Interviewer: An isoleucine on a target loop meets side chains from the binder's second and third helices. The target is a Mei2-like C-terminal RNA recognition motif domain-containing protein from Perkinsus.

Target: MPLTAHVGRLQLDEGPLNRPLNRGKDVSNSGEGKTTVMIKRIPRTYTVAMLRDELEAACPMMKDGGYDLLYLPVDTAKISNRGYAFVNFTSHECLCAFVASMRNRPWQRFSPGSKRCAEIYFAHIQGREETIRNVDPTGSKNTTSPAYQSIGDENVWVMGFNIEPELTMLGAHPQLGLGWVPPPRVR

Starting 69-residue minibinder: MSKEELYQEFERWLFENYPGLYEGQPDPDVKRAYDVFKEQVKEAGLDLSDDEVRFLFLYSLDRYEDSFA

Structure prediction before any mutation:
Amino acid sequence: MPLTAHVGRLQLDEGPLNRPLNRGKDVSNSGEGKTTVMIKRIPRTYTVAMLRDELEAACPMMKDGGYDLLYLPVDTAKISNRGYAFVNFTSHECLCAFVASMRNRPWQRFSPGSKRCAEIYFAHIQGREETIRNVDPTGSKNTTSPAYQSIGDENVWVMGFNIEPELTMLGAHPQLGLGWVPPPRVR
Amino acid sequence: MSKEELYQEFERWLFENYPGLYEGQPDPDVKRAYDVFKEQVKEAGLDLSDDEVRFLFLYSLDRYEDSFA
């Protein structure tokens, strides 16, 4: 009776687990020794600066040296993020606080009335240096593209998607598009 | 064609062609979806800048992906 679901695979193809850490009640007993998480279901319009600000607002321990890496990769068309990000924590305490703070928390900059929440998993690649090593191993322009920005410092490595909408679009085009609702799937 | 009609047409295309984020799926083909949206904007006769088209695309895509919540 082969068990095909238990073998590790590439992070992006399977995800680390079928259930996110921020839906369980007992994260302190899981993934001992793991410090790196993958955050999924990130809105495509988020820049790495927007993401950083929102995560630090949700989890104040992150402001006080609780993490040392945030990576928000850019899509292949270089017009958005990929909907997921990586964070490496410097303490288990901060990781646990972060997971708790993201439970049932809708994205704050996302459309009013949205109930979309992050899903958090342990990352397959663990550690700040190992994560950095795997960001762009071929130099294929992911991190040198104008769509990427480095906004970190000596303590926290922060890199990712950086194309913000124009301010006039925020004032004008949300008025043009705010009433959009997807068609009903079933009636 | 109105901008509202454009959004409705694009969302119908997404519903039929953009599979959503399920376990084991590769990343969605954002470039293909973006190219489709750009053609629909052109066919609608709307005079939008490249940045406006990009923003409206991403806003529409986010609203659509949110419907799977």

Designer: Every structure and outcome here is computed, not measured.

Interviewer: Binder Asp62, on helix 3, touches target Pro43, Arg44, Phe110 and Arg116. Does binding survive Asp62→Asn intact?

Designer: Yes, and predicted binding improves, making this the incumbent, our best so far and the base for further mutations. Asn62 keeps a hydrogen bond to target Arg44's backbone and adds one to Thr45, which probably helps, though the pose also shifts.

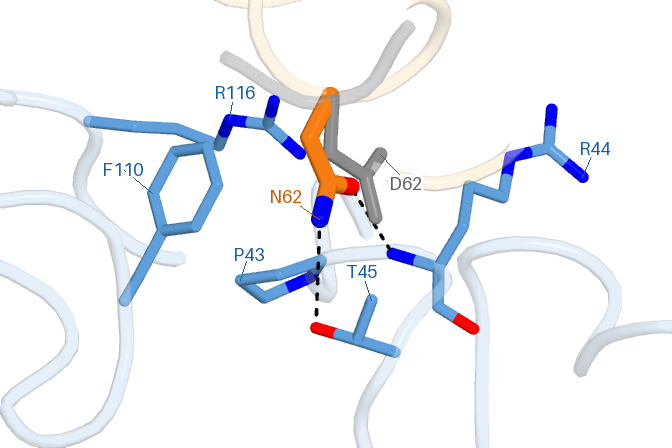
Asp62→Asn, old side chain gray and new orange, with target Pro43, Arg44 and Thr45 in blue. The close-ups each come from a single predicted structure, whose polar contacts are dashed; the discussion ignores those that don't recur across predictions.

Interviewer: Does Asn62→Gln, at that hydrogen-bonding spot, give better affinity?

Designer: No, predicted affinity is far poorer. Gln62 loses target Thr45, Phe110 and Arg116, suggesting its amide reaches too far.

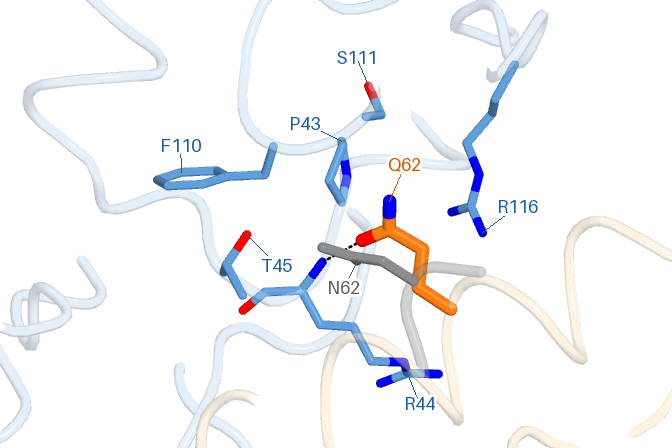
Asn62→Gln beside target Pro43, Arg44 and Thr45.

Interviewer: Binder Lys31 touches target Ala77, while binder Asp66 meets Phe110, Ser114 and Arg116. Would Lys31→Arg + Asp66→Glu make the complex more or less stable?

Designer: Less stable, as modelled. Arg31 retains Ala77; Glu66 gains a hydrogen bond to target Ser111 but loses the Arg116 salt bridge. That loss may matter, though neither mutation is isolated.

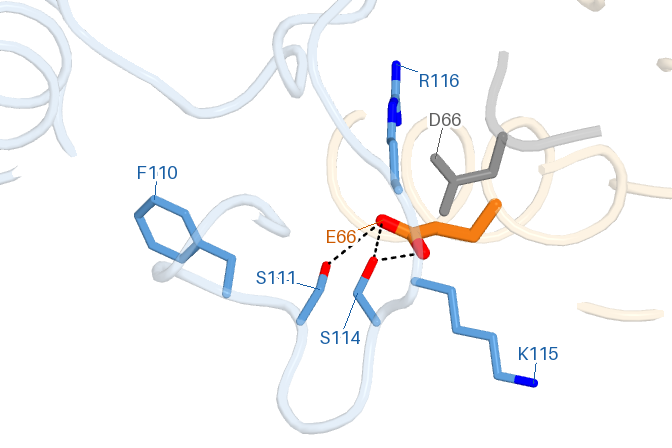
Asp66→Glu beside target Ser111, Ser114 and Arg116.

Interviewer: Binder Leu58 rests against target Ile79 and Ser80, and binder Arg63 grazes Phe110. Any benefit from Leu58→Pro + Arg63→Lys?

Designer: None. The pair is a large predicted liability, with no reliable binding arrangement. Proline plausibly disrupts helix 3, but lysine may contribute.

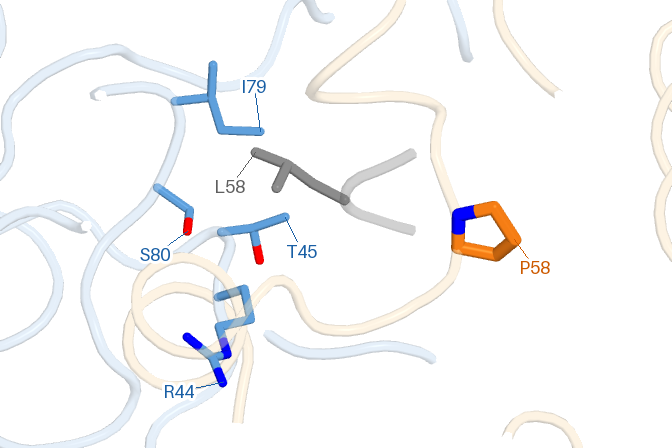
Leu58→Pro overlaid on the earlier pose, near target Ile79 and Ser80.

Interviewer: Binder Phe68's backbone hydrogen-bonds to target Arg41. My colleague thinks Phe68→Tyr binds more poorly. Is that true?

Designer: No, predicted binding is comparable. Tyr68 lies against target Arg185 instead, apparently an even trade, so the incumbent stays.

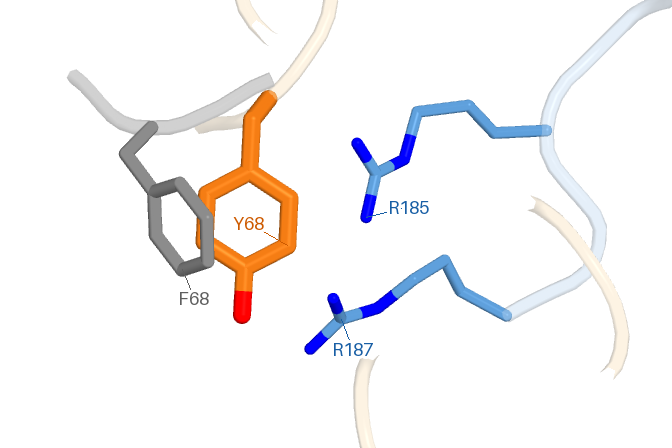
Phe68→Tyr beside target Arg185 and Arg187.

Interviewer: Binder Val30, on helix 2, brushes target Arg44, Asp75 and Ile79. Does binding survive Val30→Asp intact?

Designer: No, it is predicted to weaken. Asp30 forms a salt bridge with Arg44 but sits against negatively charged Asp75, and repulsion probably outweighs the gain.

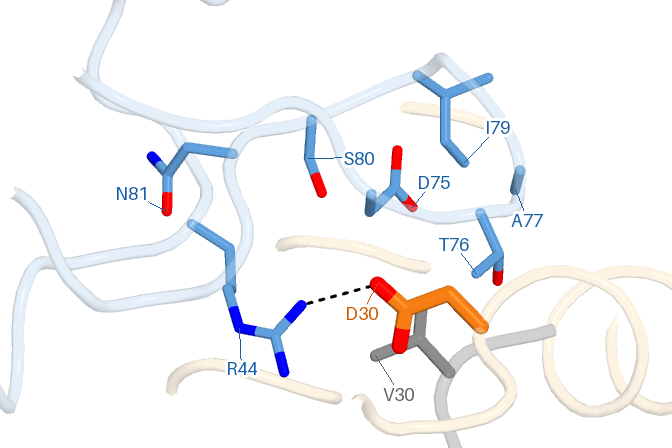
Val30→Asp among target Arg44, Asp75 and Ile79.

Interviewer: Does Leu58→Phe, against target Ile79 and Ser80, beat the incumbent's affinity?

Designer: No, computed affinity is far poorer, and no dependable pose emerges. The ring may be too bulky.

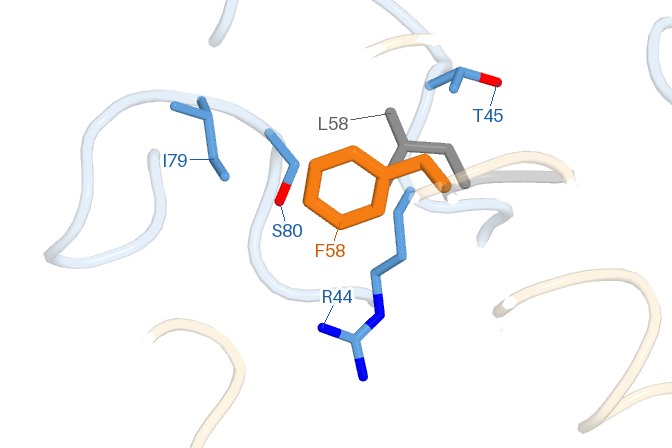
Leu58→Phe near target Thr45, Ile79 and Ser80.

Interviewer: Binder Arg54, on helix 3, lies against target Ile79 and Ile163. Would Arg54→Leu make the complex more or less stable?

Designer: Much less stable in the prediction, with no convincing placement. Arginine's reach and polar tip may matter even between hydrophobic neighbours.

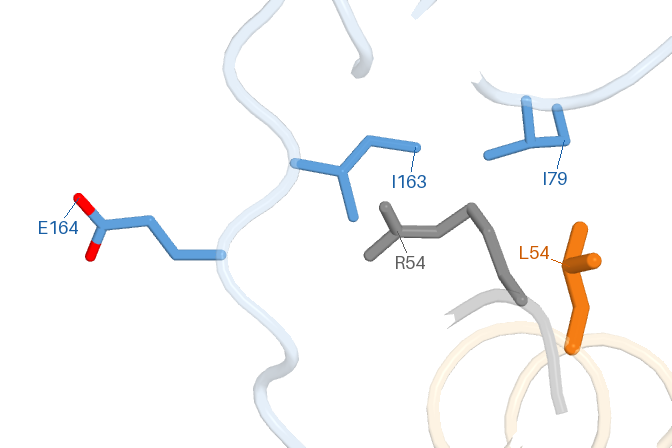
Arg54→Leu near target Ile79, Ile163 and Glu164.

Interviewer: Binder Lys3, on helix 1, touches target His173, while binder loop residue Pro26 has no consistent partner. Any benefit from Lys3→Leu + Pro26→Phe?

Designer: Yes, a predicted benefit, and both join the incumbent. Leu3 meets target Leu176, while Phe26 finds no lasting contact. The shifted pose brings binder Val30 against target Asp75 and Ile79, and binder Phe55 against Phe110. Better packing may explain it, but neither mutation earns sole credit.

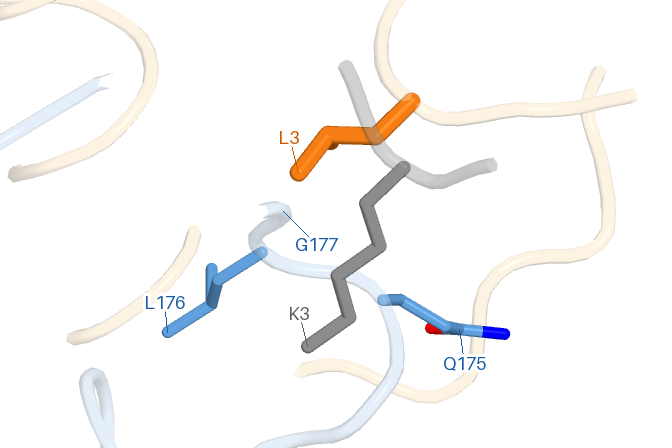
Lys3→Leu beside target Gln175 and Leu176.

Interviewer: With binder Val30 now against target Asp75 and Ile79, my colleague expects Val30→Ile to weaken binding. Your opinion?

Designer: Modelled binding is comparable. Isoleucine keeps the same partners, so its extra carbon seems to add little. Valine stays.

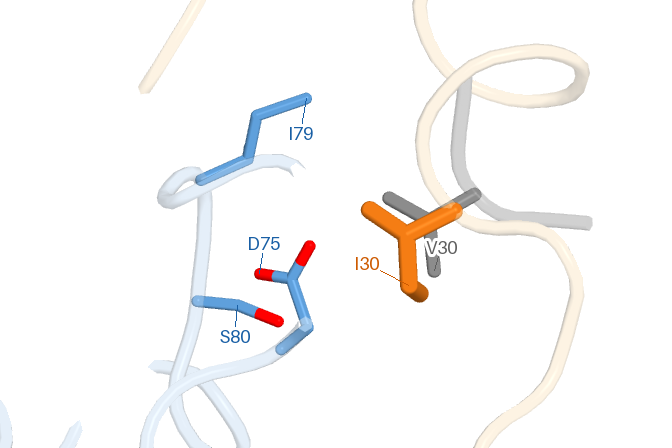
Val30→Ile beside target Asp75 and Ile79.

Interviewer: Binder Phe55, on helix 3, nestles among target Thr45, Phe110, Pro165 and Leu170. Does binding survive Phe55→Glu?

Designer: Predicted binding weakens sharply. Glu55 keeps Pro165 and hydrogen-bonds to target Glu166's backbone, but loses the rest. A carboxylate probably cannot replace a ring on this largely hydrophobic patch.

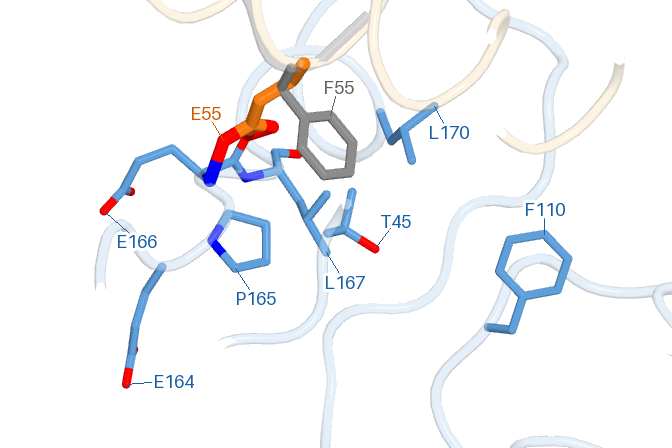
Phe55→Glu among target Phe110, Pro165, Glu166 and Leu170.

Interviewer: Binder Leu3 touches target Leu176, and binder Asp66 bonds with Ser111, Ser114 and Arg116. Does Leu3→Ile + Asp66→Met improve affinity?

Designer: No, expected affinity is far poorer. Ile3 loses its contact, Met66 touches target Pro43, Ser111 and Arg116 without a salt bridge, and binder Asn62 lets go of Thr45. Losing those polar bonds may hurt, but the mutations' effects cannot be separated.

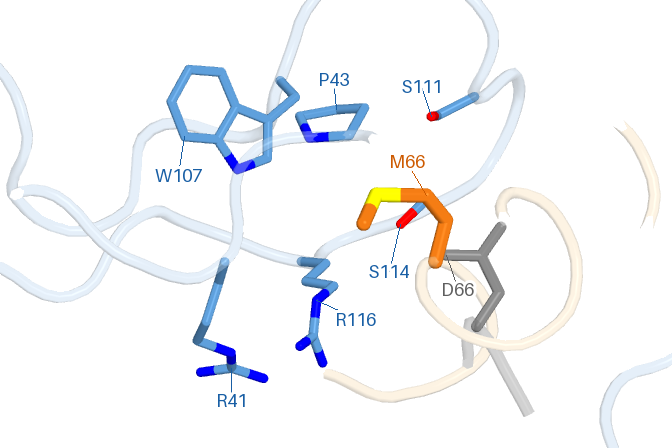
Asp66→Met near target Pro43, Ser111, Ser114 and Arg116.

Interviewer: Binder Glu65, on helix 3, forms salt bridges with target Arg44 and Arg116. Is the complex more or less stable with Glu65→Lys?

Designer: Far less stable, as computed, with no trustworthy pose. Those arginines likely repel a positive charge.

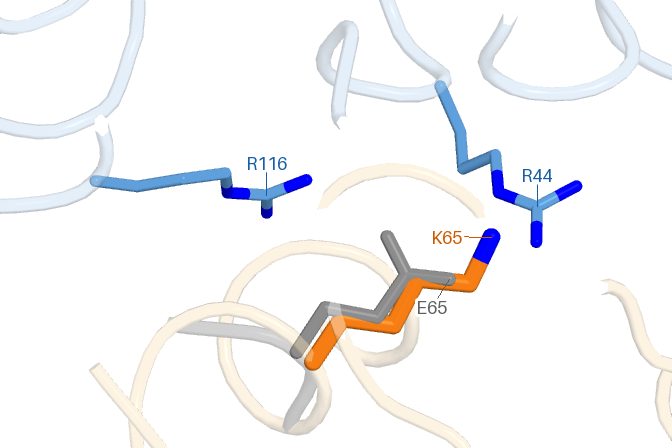
Glu65→Lys overlaid on the earlier pose, near target Arg44 and Arg116.

Interviewer: Binder Leu58 still touches target Ile79 and Ser80. Any benefit from Leu58→Phe in the current incumbent?

Designer: None; it is again a large predicted liability. The ring adds target Arg44 and Thr45, but binder Phe55 loses Thr45 and Phe110, and binder Asn62 loses target Pro43. The bulk seems to dislodge its neighbours.

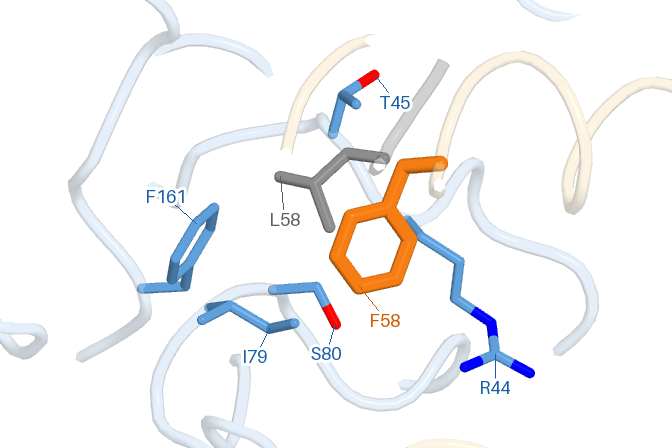
Leu58→Phe among target Arg44, Thr45, Ile79 and Ser80.

Interviewer: Binder Phe57, on helix 3, leans on target Ile79. My colleague suspects Phe57→Glu binds more poorly. Does it?

Designer: Yes, predicted binding is far weaker, and the placement becomes uncertain. Ile79 presumably needs nonpolar cover.

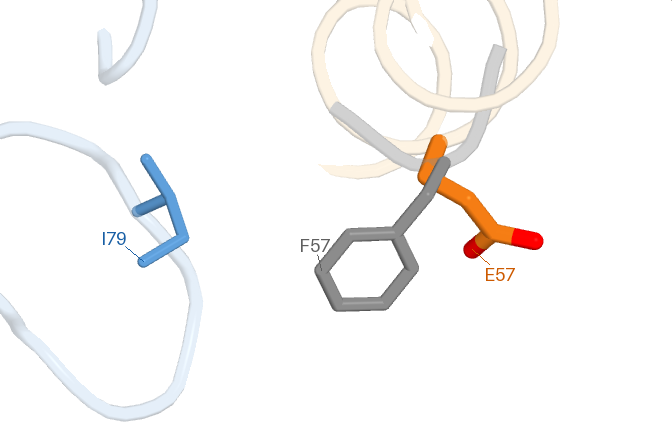
Phe57→Glu beside target Ile79.

Interviewer: Binder Arg54 touches target Ile79 and Ile163; binder Glu65 pairs with target Arg44 and Arg116. Does binding survive Arg54→Lys + Glu65→Phe?

Designer: No, modelled binding weakens greatly, leaving no credible pose. Removing the acid is a plausible cause, but position 54 also appears sensitive.

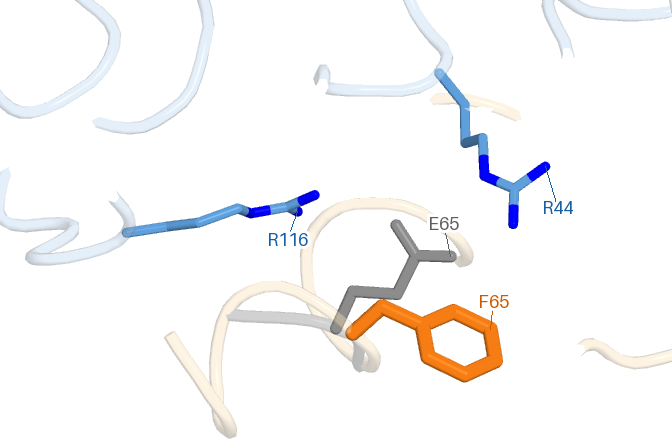
Glu65→Phe overlaid on the earlier pose, near target Arg44 and Arg116.

Interviewer: Binder Ala44, on helix 2, makes no regular target contact. Does Ala44→Gly give better affinity?

Designer: Yes, predicted affinity improves, and this becomes the incumbent. Gly44 has no regular partner either. Elsewhere, binder Phe26's backbone hydrogen-bonds to target Arg44, and binder Glu65 moves a salt bridge from target Arg44 to Arg41. The contacts don't explain how glycine brings this about.

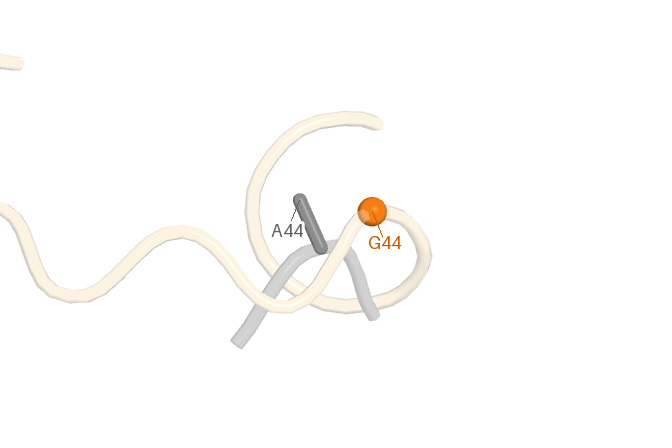
Ala44→Gly, with no target residue close enough to draw.

Interviewer: In the binder's loops, Glu23 sits near the like-charged target Asp13, and Asp47 has no steady partner. Any benefit from Glu23→Met + Asp47→Ser?

Designer: No predicted benefit, no harm, so neither is kept. Neither new residue engages the target consistently, and the repulsion removed was perhaps minor.

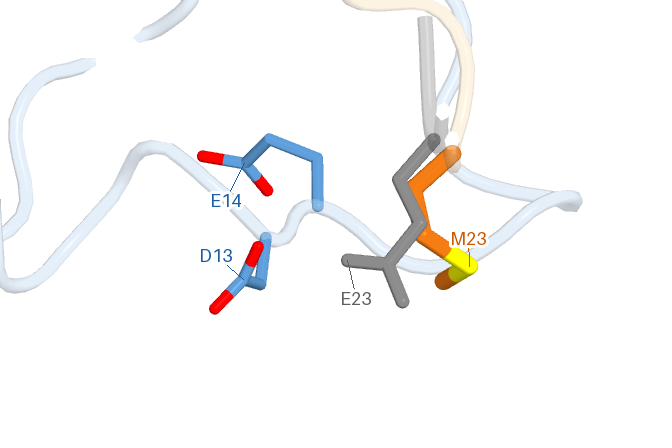
Glu23→Met near target Asp13 and Glu14.

Interviewer: Which design is best overall?

Designer: The one carrying Lys3→Leu + Pro26→Phe + Ala44→Gly + Asp62→Asn. It is predicted to bind far better than the start, with a confidently modelled interface.

Its sequence: MSLEELYQEFERWLFENYPGLYEGQFDPDVKRAYDVFKEQVKEGGLDLSDDEVRFLFLYSLNRYEDSFA

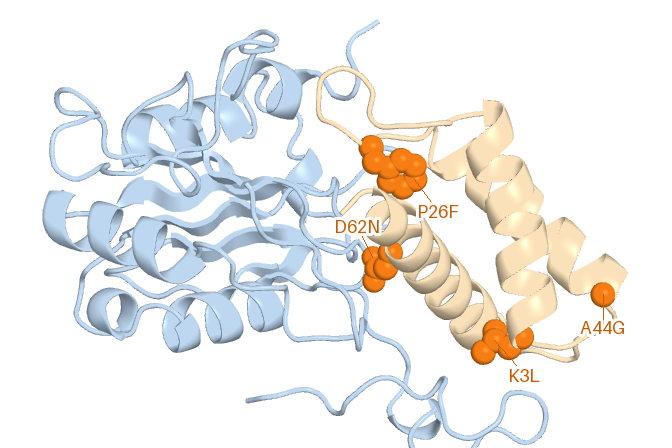
The final complex, target pale blue and binder pale orange, with side chains that differ from the start as orange spheres.

Interviewer: What does this target want from a binder?

Designer: The predictions favor an interface carried by helix 3. Its packing stretch wants an aromatic ring at binder position 55, against target Phe110 and Pro165, and a hydrophobic side chain at 57, against Ile79. Beside them, it prefers long arginine at 54 and moderately sized leucine at 58.

The polar stretch favors a short amide at binder 62 for target Thr45 and the Arg44 backbone, an acid at 65 for the target's arginines, and probably aspartate at 66 for Ser111, Ser114 and Arg116. On helix 2, valine or isoleucine suits position 30.

The predictions argue against acids at binder 30, 55 or 57, positive charge at 65, extra length at 62, and a bulky ring or, probably, proline at 58.